# Binding along a strand of a CinA family protein

An exposed β-strand poses a chemical problem. Its backbone offers hydrogen bonds, but water satisfies those just as well, so a binder must also suit the mix of charged and greasy side chains around it. Here the strand belongs to a CinA family protein from a Chloroflexota bacterium, and the binder is a 65-residue minibinder. All structures and binding changes below come from computer prediction, with none measured in the lab.

Target sequence: MTKEERVAQALIAAGKRIAVAESTTGGYVGHLLNNIPGSSKYFIGGVVAYSNQPKMHVLKVPEHVLKEAGSVSAQTALAMAQGVRALMQADIGVAETGIAGPSHGSPGKPVGTVFMAISTKDGYELVERSVWTTDRIGFKEKTAEALFSLVEHYLNRKPSSP

Starting binder: SRERVNLNMTPEEKREFLEFAEKRLGKNPKFVEMVKNLRTDKDFKALLLEFPDEAAEFQKRYAAR

Folding the sequences together gives this model.
């Protein structure tokens, strides 16, 4: 069973709906979610924010976040996840922003860097930074797998507060 | 090489993180400014996002206790 199939089953069992904000993956995460029959039960939709304009104007990432932290940052990934969750009125928003190459990275953010985030209606928020040493297709595959891992981790967490 | 930071810290975790981070970042002007202006959960999350290496290291040590 694939990770996306496992996430789909978990989302249905929890009665939760997901929205995705993609930059570098270009729609690949939504593609994987949409491949599963019955995907309308858990998949609301998403935004491909391949430049700063849709990050700001569609996802409502604050301009100062992009200016100060950059488009490839934990701050931007979190803002994208929050933005897509609010826009789509989802239970769960996930986002990624990264540098797949072949263009050069920036200081402290080599090619292969990705920031990922999850933001949920019940207040759960987490960010993850990774550096993938892959080609462009491998970058998309590893990023999607990592985003699904964040969703699974959230859905499988033990209730520890009232 | 994956670095994960949970942004939902308990009040005890927040207090312990600030002690931990002060030892490492107490002379960092950005850290000092952010701690001085720290009032809300949103402010605390911004602090964690600004210093993710220290946040991740703290959470790793805290979980190992």
């Amino acid at each position: 069973m694939t990770k996306e199939e496992r996430v789909a089953q978990a989302l249905i069992a929890a009665g939760k709906r997901i929205a995705v904000a993609e930059s570098t993956t270009g729609g690949y995460v939504g593609h994987l979610l949409n491949n599963i029959p019955g995907s309308s039960k858990y998949f609301i939709g998403g935004v491909v924010a391949y430049s700063n304009q849709p990050k700001m104007h569609v996802l409502k990432v604050p301009e100062h976040v992009l200016k100060e932290a950059g488009s490839v940052s934990a701050q931007t990934a979190l803002a994208m996840a929050q933005g897509v969750r609010a826009l789509m009125q989802a239970d769960i928003g996930v986002a990624e922003t990264g540098i797949a190459g072949p263009s050069h990275g920036s200081p402290g953010k080599p090619v292969g860097t990705v920031f990922m985030a999850i933001s949920t209606k019940d207040g759960y928020e987490l960010v993850e930074r990774s550096v993938w040493t892959t080609d462009r297709i491998g970058f998309k595959e590893k990023t999607a797998e990592a985003l699904f891992s964040l969703v699974e981790h959230y859905l499988n967490r033990k209730p520890s507060s009232p | 090489s994956r670095e994960r930071v949970n942004l939902n810290m308990t009040p005890e975790e927040k207090r312990e993180f600030l002690e931990f981070a002060e030892k490492r970042l107490g002379k960092n002007p950005k850290f000092v400014e952010m701690v001085k202006n720290l009032r809300t959960d949103k402010d605390f999350k911004a602090l964690l996002l600004e210093f993710p290496d220290e946040a991740a290291e703290f959470q790793k040590r805290y979980a190992a206790r």

Residues numbered above 65 are the target's. In the starting model, binder residues 3, 5 and 7 pair with the backbone of target Arg129, Val127 and Glu125. Binder Leu49, on the third helix, rests against target Ala74, Gln75 and Val127. Each round edits the best design so far, the incumbent.

## The N-terminal segment and its neighbours

Round 1. For Arg2→Gly with Leu49→Ile, predicted binding is lower. Arg2 forms a salt bridge with target Glu128 and lies against Trp132, whereas glycine offers just a backbone hydrogen bond to Glu128. Ile49 loses Val127, though Leu7 picks it up. Either edit could be responsible, and neither is kept.

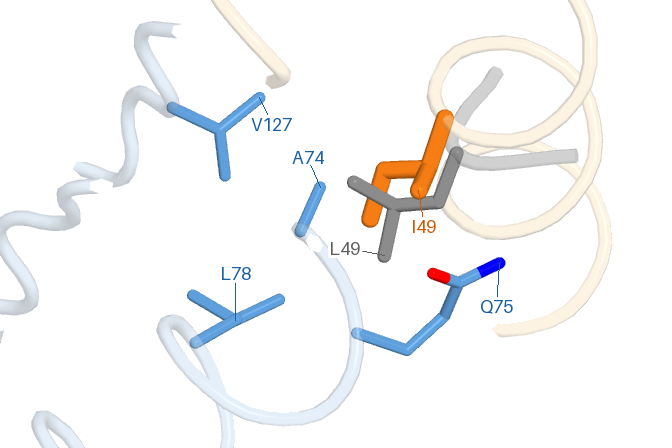
Leu49→Ile beside target Ala74, Gln75, Leu78 and Val127, with the old side chain gray, the new one orange and target residues blue. Here and below, any dashes link polar atoms that lie close in one sampled model; the discussion ignores those that don't recur across predictions.

Round 2. Glu3→Tyr, compared with the incumbent, is predicted to enhance affinity. The backbone hydrogen bond to target Arg129 persists, and tyrosine now lies against that residue, while Ser1 gains a backbone hydrogen bond to it. Covering arginine's long side chain plausibly helps. Tyr3 is carried forward.

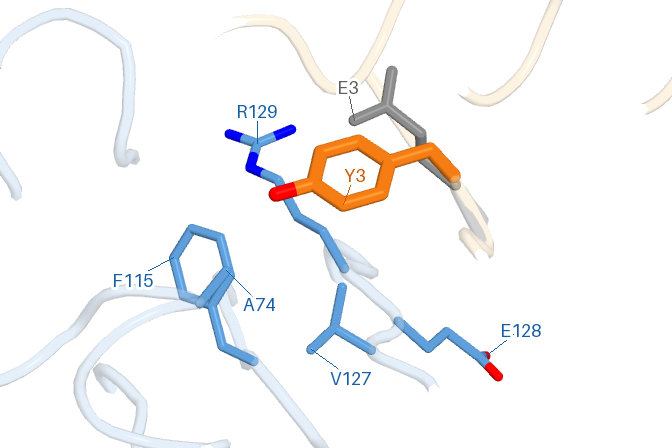
Glu3→Tyr near target Val127, Glu128 and Arg129.

Round 3. Arg2→Met, Asn6→Tyr and Leu7→Phe together are expected to weaken binding greatly. Met2 gives up the hydrogen bond that arginine now makes to target Ser130. Tyr6 reaches Tyr124 and Pro162. Phe7 adds Leu126 and Val127 to leucine's contacts with Leu78 and Glu125, but Leu49 loses Val127. The larger ring may crowd its neighbour, so extra contact need not mean better fit.

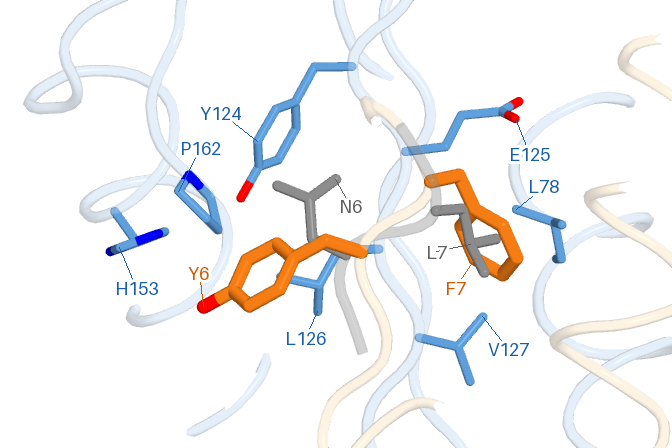
Leu7→Phe and Asn6→Tyr near target Leu78, Tyr124, Glu125, Val127 and Pro162.

Round 4. Note the result of Tyr3→Glu with Val5→Ser: predicted affinity falls sharply. Both positions keep their backbone hydrogen bonds, but the side-chain contact with target Arg129 and Ser1's bond disappear, and new contacts from Arg2 and Arg4 do not compensate. Beyond undoing round 2, the pair replaces valine with a residue less inclined to form a strand, a possible further cost.

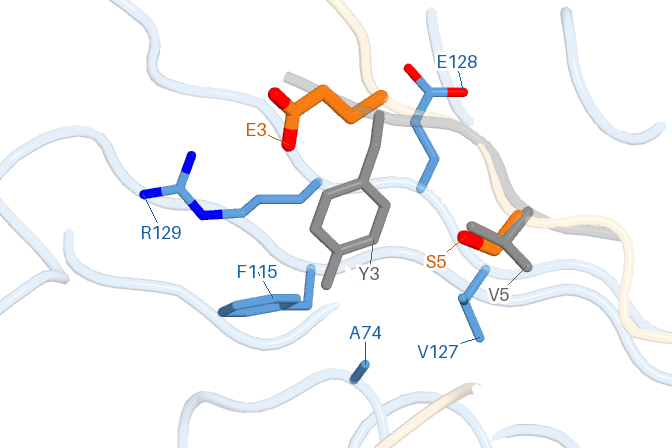
Tyr3→Glu and Val5→Ser near target Val127, Glu128 and Arg129.

Round 5. Relative to the incumbent, Asn6→Gln with Leu49→Ile leaves the modelled association about the same. Where asparagine only grazes the target, glutamine meets Tyr124 and hydrogen-bonds to the Pro162 backbone. Ile49 retains Gln75 and Val127 this time, so isoleucine can be accommodated. The incumbent stays.

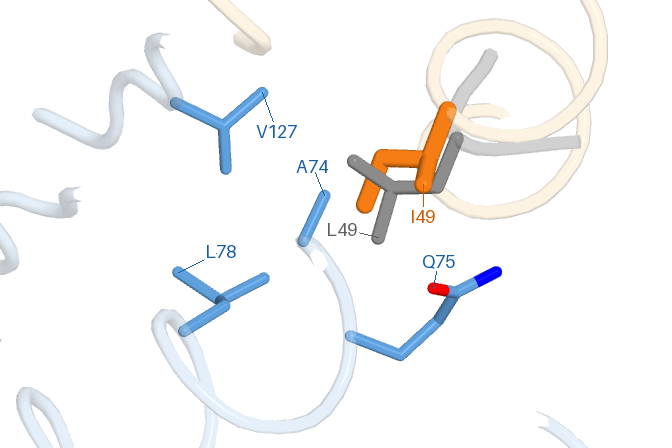
Leu49→Ile beside target Ala74, Gln75, Leu78 and Val127.

## The strand and the third helix

Round 6. For Ser1→Ala, Leu7→Tyr and Leu49→Ala, predicted binding is far lower. The variant cannot be placed reliably, so we reason from the old contacts. Leu7 meets target Leu78, and Leu49 meets Val127. Putting a polar ring at one position and a lone methyl at the other may spoil this nonpolar patch.

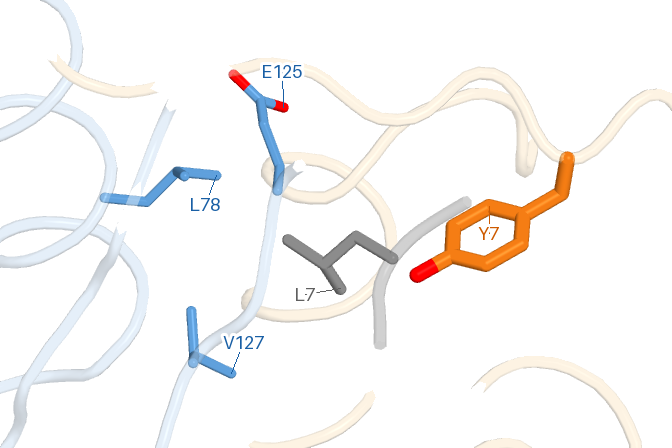
Leu7→Tyr laid onto the earlier design's pose, near target Leu78, Glu125 and Val127.

Round 7. Arg4→Leu with Leu7→His, compared with the incumbent, is predicted to reduce affinity drastically. Again the binding geometry is uncertain. Leucine cannot reproduce Arg4's salt bridge to target Glu128, and histidine is a polar substitute beside Leu78. Either could explain the loss.

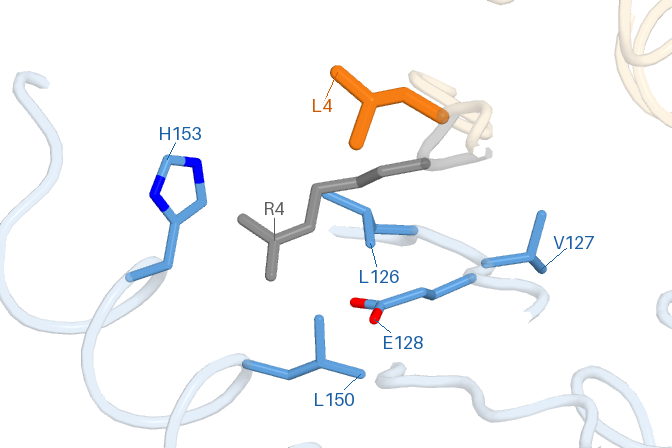
Arg4→Leu laid onto the earlier design's pose, near target Leu126 and Glu128.

Round 8. Ser1→Ala with Leu49→Ala is expected to weaken binding severely, and no dependable complex emerges. Round 6's collapse therefore does not require Tyr7. Ser1 binds target Arg129 through its backbone, which alanine shares, so the lost bulk against Gln75 and Val127 is the likelier cause.

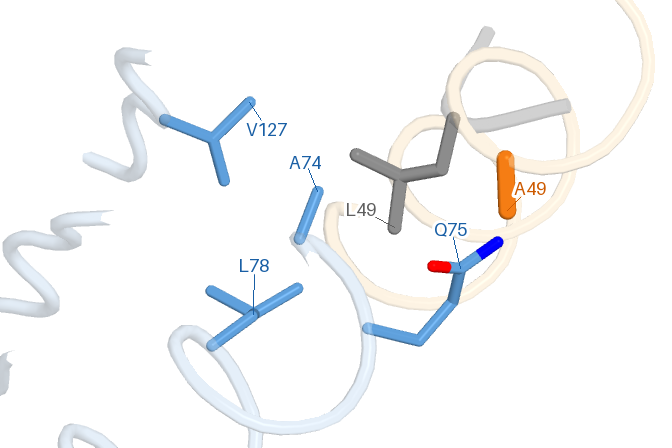
Leu49→Ala laid onto the earlier design's pose, near target Ala74, Gln75, Leu78 and Val127.

Round 9. With Arg4→Thr and Asn8→Tyr, note that predicted affinity drops steeply. The model finds no convincing placement. Threonine lacks the reach and charge to pair with target Glu128, and tyrosine lacks the amide of Asn8, which hydrogen-bonds to the backbone of Gly123 and Glu125. Two polar anchors may go at once.

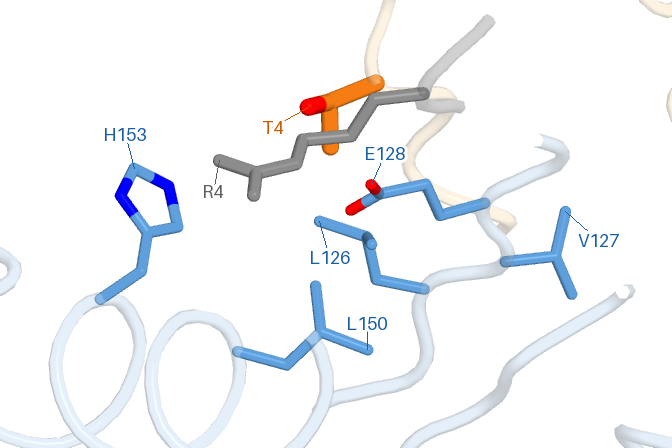
Arg4→Thr laid onto the earlier design's pose, near target Leu126 and Glu128.

Round 10. Relative to the incumbent, Arg4→Tyr with Leu49→Ile greatly weakens the modelled association. Tyr4 contacts target Leu126 and Glu128 but makes no salt bridge, and Ile49 slips off Val127. Since isoleucine is tolerated in round 5, suspicion falls mainly on the missing charge.

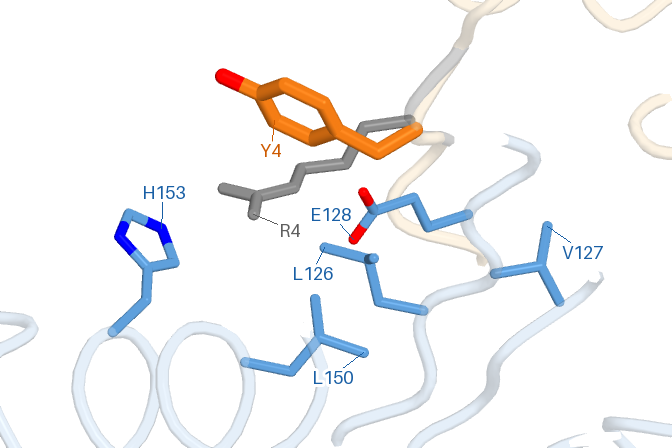
Arg4→Tyr beside target Leu126 and Glu128.

Round 11. For Arg4→Leu with Leu49→Asn, predicted binding is much lower. There is no trustworthy structure to inspect. The pair removes the charge facing target Glu128 and puts an amide where leucine covers Val127, plausibly mismatching both sites. The round 2 design remains the incumbent.

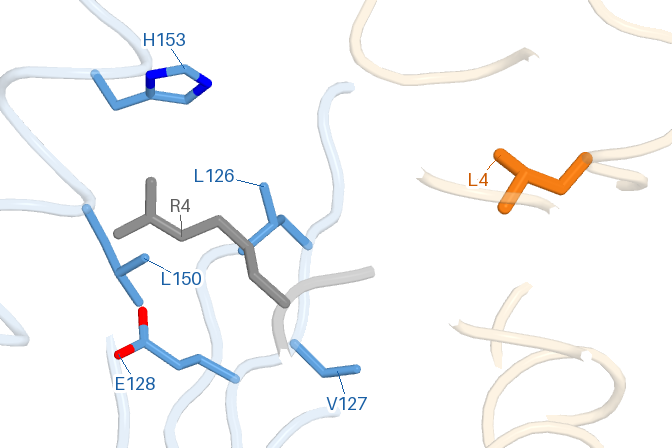
Arg4→Leu laid onto the earlier design's pose, near target Leu126, Glu128 and Leu150.

## Around target Gln75, Glu128 and Arg129

Round 12. Glu50→Gln with Pro52→Phe, compared with the incumbent, is predicted to enhance affinity. Position 50 only brushes target Gln75 either way. Pro52, in the fourth helix, has no consistent target contact, whereas phenylalanine reaches Ala74, Val127, Glu128 and Arg129. Leu49 also gains Leu78, while Ser1 loses its hydrogen bond. The ring, bridging the target's helix and strand, is the probable contributor. Both edits are carried forward.

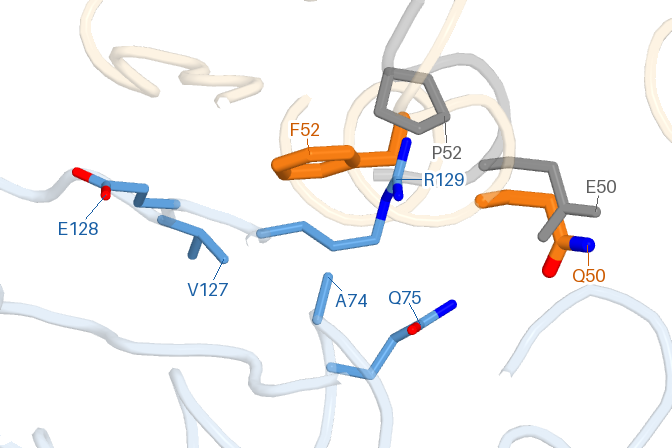
Pro52→Phe and Glu50→Gln near target Ala74, Gln75, Val127, Glu128 and Arg129.

Round 13. Arg2→Pro, Val32→Ile and Gln50→Glu are expected to leave binding about as it is. Proline touches target Glu128 as arginine does, position 32 makes no lasting target contact, and position 50 still skims Gln75. Restoring glutamate without evident cost supports Phe52 as the source of the previous gain. None of these edits is kept.

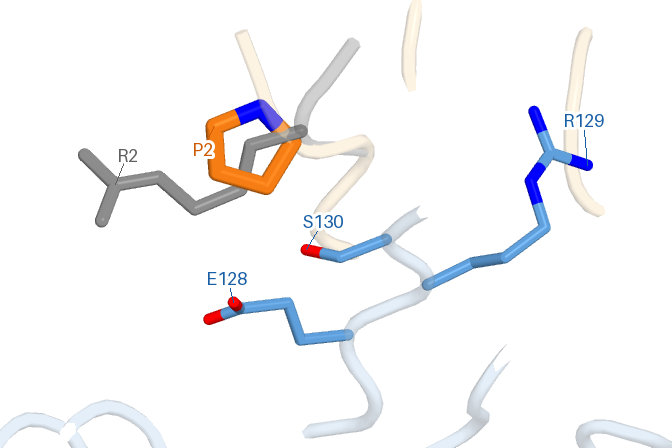
Arg2→Pro beside target Glu128, Arg129 and Ser130.

Round 14. Note the effect of Arg2→Pro alone: predicted affinity is essentially unchanged. In this incumbent, Arg2 leans on target Glu128 without a salt bridge, and proline does likewise. Charge seems dispensable here, at least in this background. Arg2 stays.

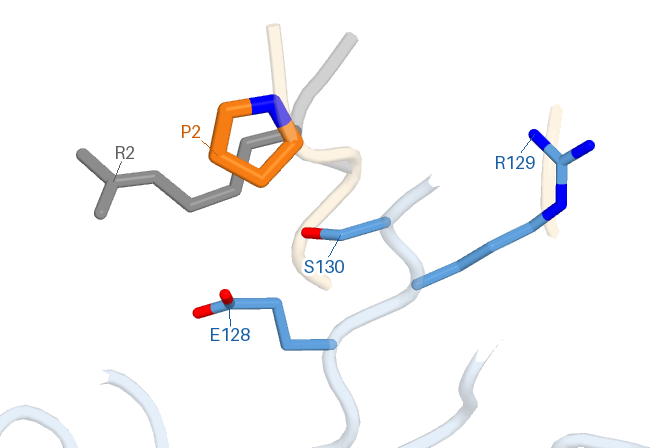
Arg2→Pro near target Glu128, Arg129 and Ser130.

Round 15. Relative to the incumbent, Tyr3→Pro, Gln50→Glu and Tyr62→Arg strengthen the modelled association. Pro3 keeps both the backbone hydrogen bond and the side-chain contact with target Arg129, and its ring may stiffen the loop. Glu50 now hydrogen-bonds to Gln75, and Arg2 regains Trp132. Position 62 has no regular target contact before or after. The credit cannot be divided, and all three edits are carried forward.

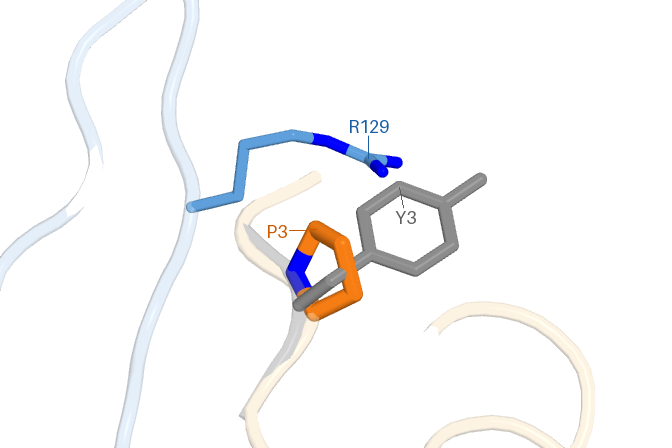
Tyr3→Pro beside target Arg129.

## The fourth helix and the paired strand

Round 16. For Phe52→Tyr, predicted binding is steady. Tyrosine retains target Ala74, Val127 and Arg129 and adds hydrogen bonds to the backbone of the latter two, but loses Glu128. Leu49 trades Val127 for a backbone hydrogen bond to Gln75. The new bonds may merely offset the lost packing and the cost of stripping water from a hydroxyl. Phe52 stays.

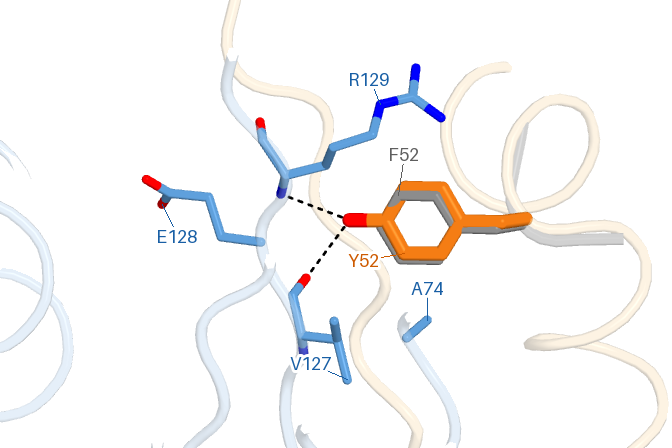
Phe52→Tyr among target Ala74, Val127, Glu128 and Arg129.

Round 17. Leu7→Phe, Glu50→Asn and Phe52→Met, compared with the incumbent, are predicted to reduce affinity substantially. As in round 3, Phe7 spreads onto target Leu126 and Val127 while Leu49 loses Val127. The shorter Asn50 forfeits the hydrogen bond to Gln75. Met52 reaches Phe115 but leaves Ala74 and Arg129. Each could contribute.

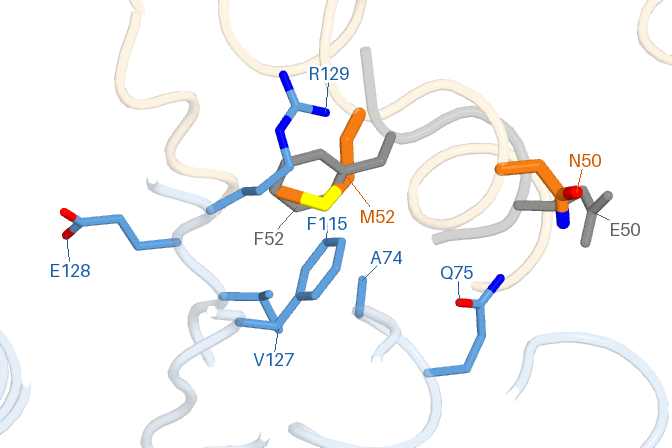
Phe52→Met and Glu50→Asn near target Ala74, Gln75, Phe115, Val127 and Arg129.

Round 18. Arg4→Tyr, Leu7→Met and Asp53→Glu are expected to weaken binding greatly. The binder shifts position. Tyr4 keeps target Leu126 but loses the Glu128 salt bridge, and Glu53 does not reproduce aspartate's salt bridge to Arg129. Met7 loses leucine's contacts, including the backbone pairing with Glu125, and Leu49 leaves Val127. With so much rearranged, no single edit can be blamed.

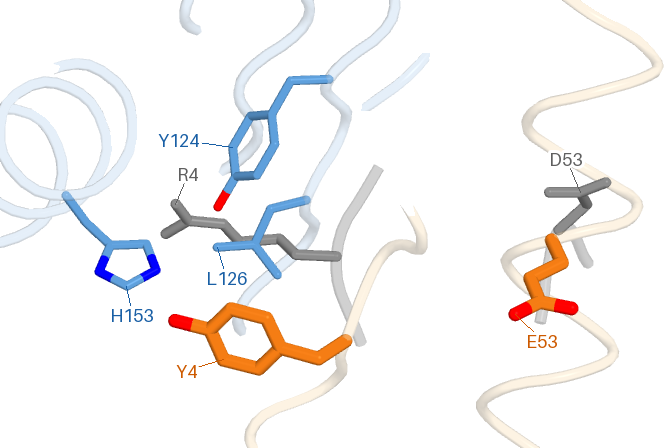
Arg4→Tyr and Asp53→Glu, with the old binder laid onto the new pose, near target Tyr124, Leu126 and His153.

## What this target wants

The best design is that of round 15, which differs from the start by Glu3→Pro, Pro52→Phe and Tyr62→Arg. It is predicted to bind far better, with a confidently modelled interface.

Final binder: SRPRVNLNMTPEEKREFLEFAEKRLGKNPKFVEMVKNLRTDKDFKALLLEFFDEAAEFQKRRAAR

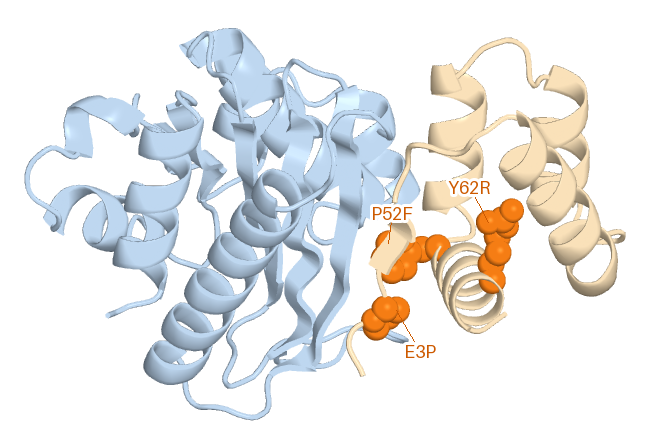
The final complex, with the target pale blue, the binder pale orange and side chains that differ from the start as orange spheres.

The predictions favor backbone pairing through binder positions 3, 5 and 7, with proline or tyrosine at 3 against target Arg129 and valine retained at 5. They favor a nonpolar cluster over target Ala74, Leu78 and Val127, made of leucine at 7, leucine (sometimes isoleucine) at 49, and phenylalanine or tyrosine at 52.

Around this cluster, the favored design pairs Arg4 with target Glu128, Asp53 with Arg129, Glu50 with Gln75, and Asn8 with the target backbone. Lys45 also pairs with Glu125, though it is never edited. Position 2 can accept proline.

The predictions argue against removing the charge at 4, replacing Leu7 with a ring or methionine, and making 49 small or polar. These warnings all come from combined edits, so they are inferences from recurring patterns.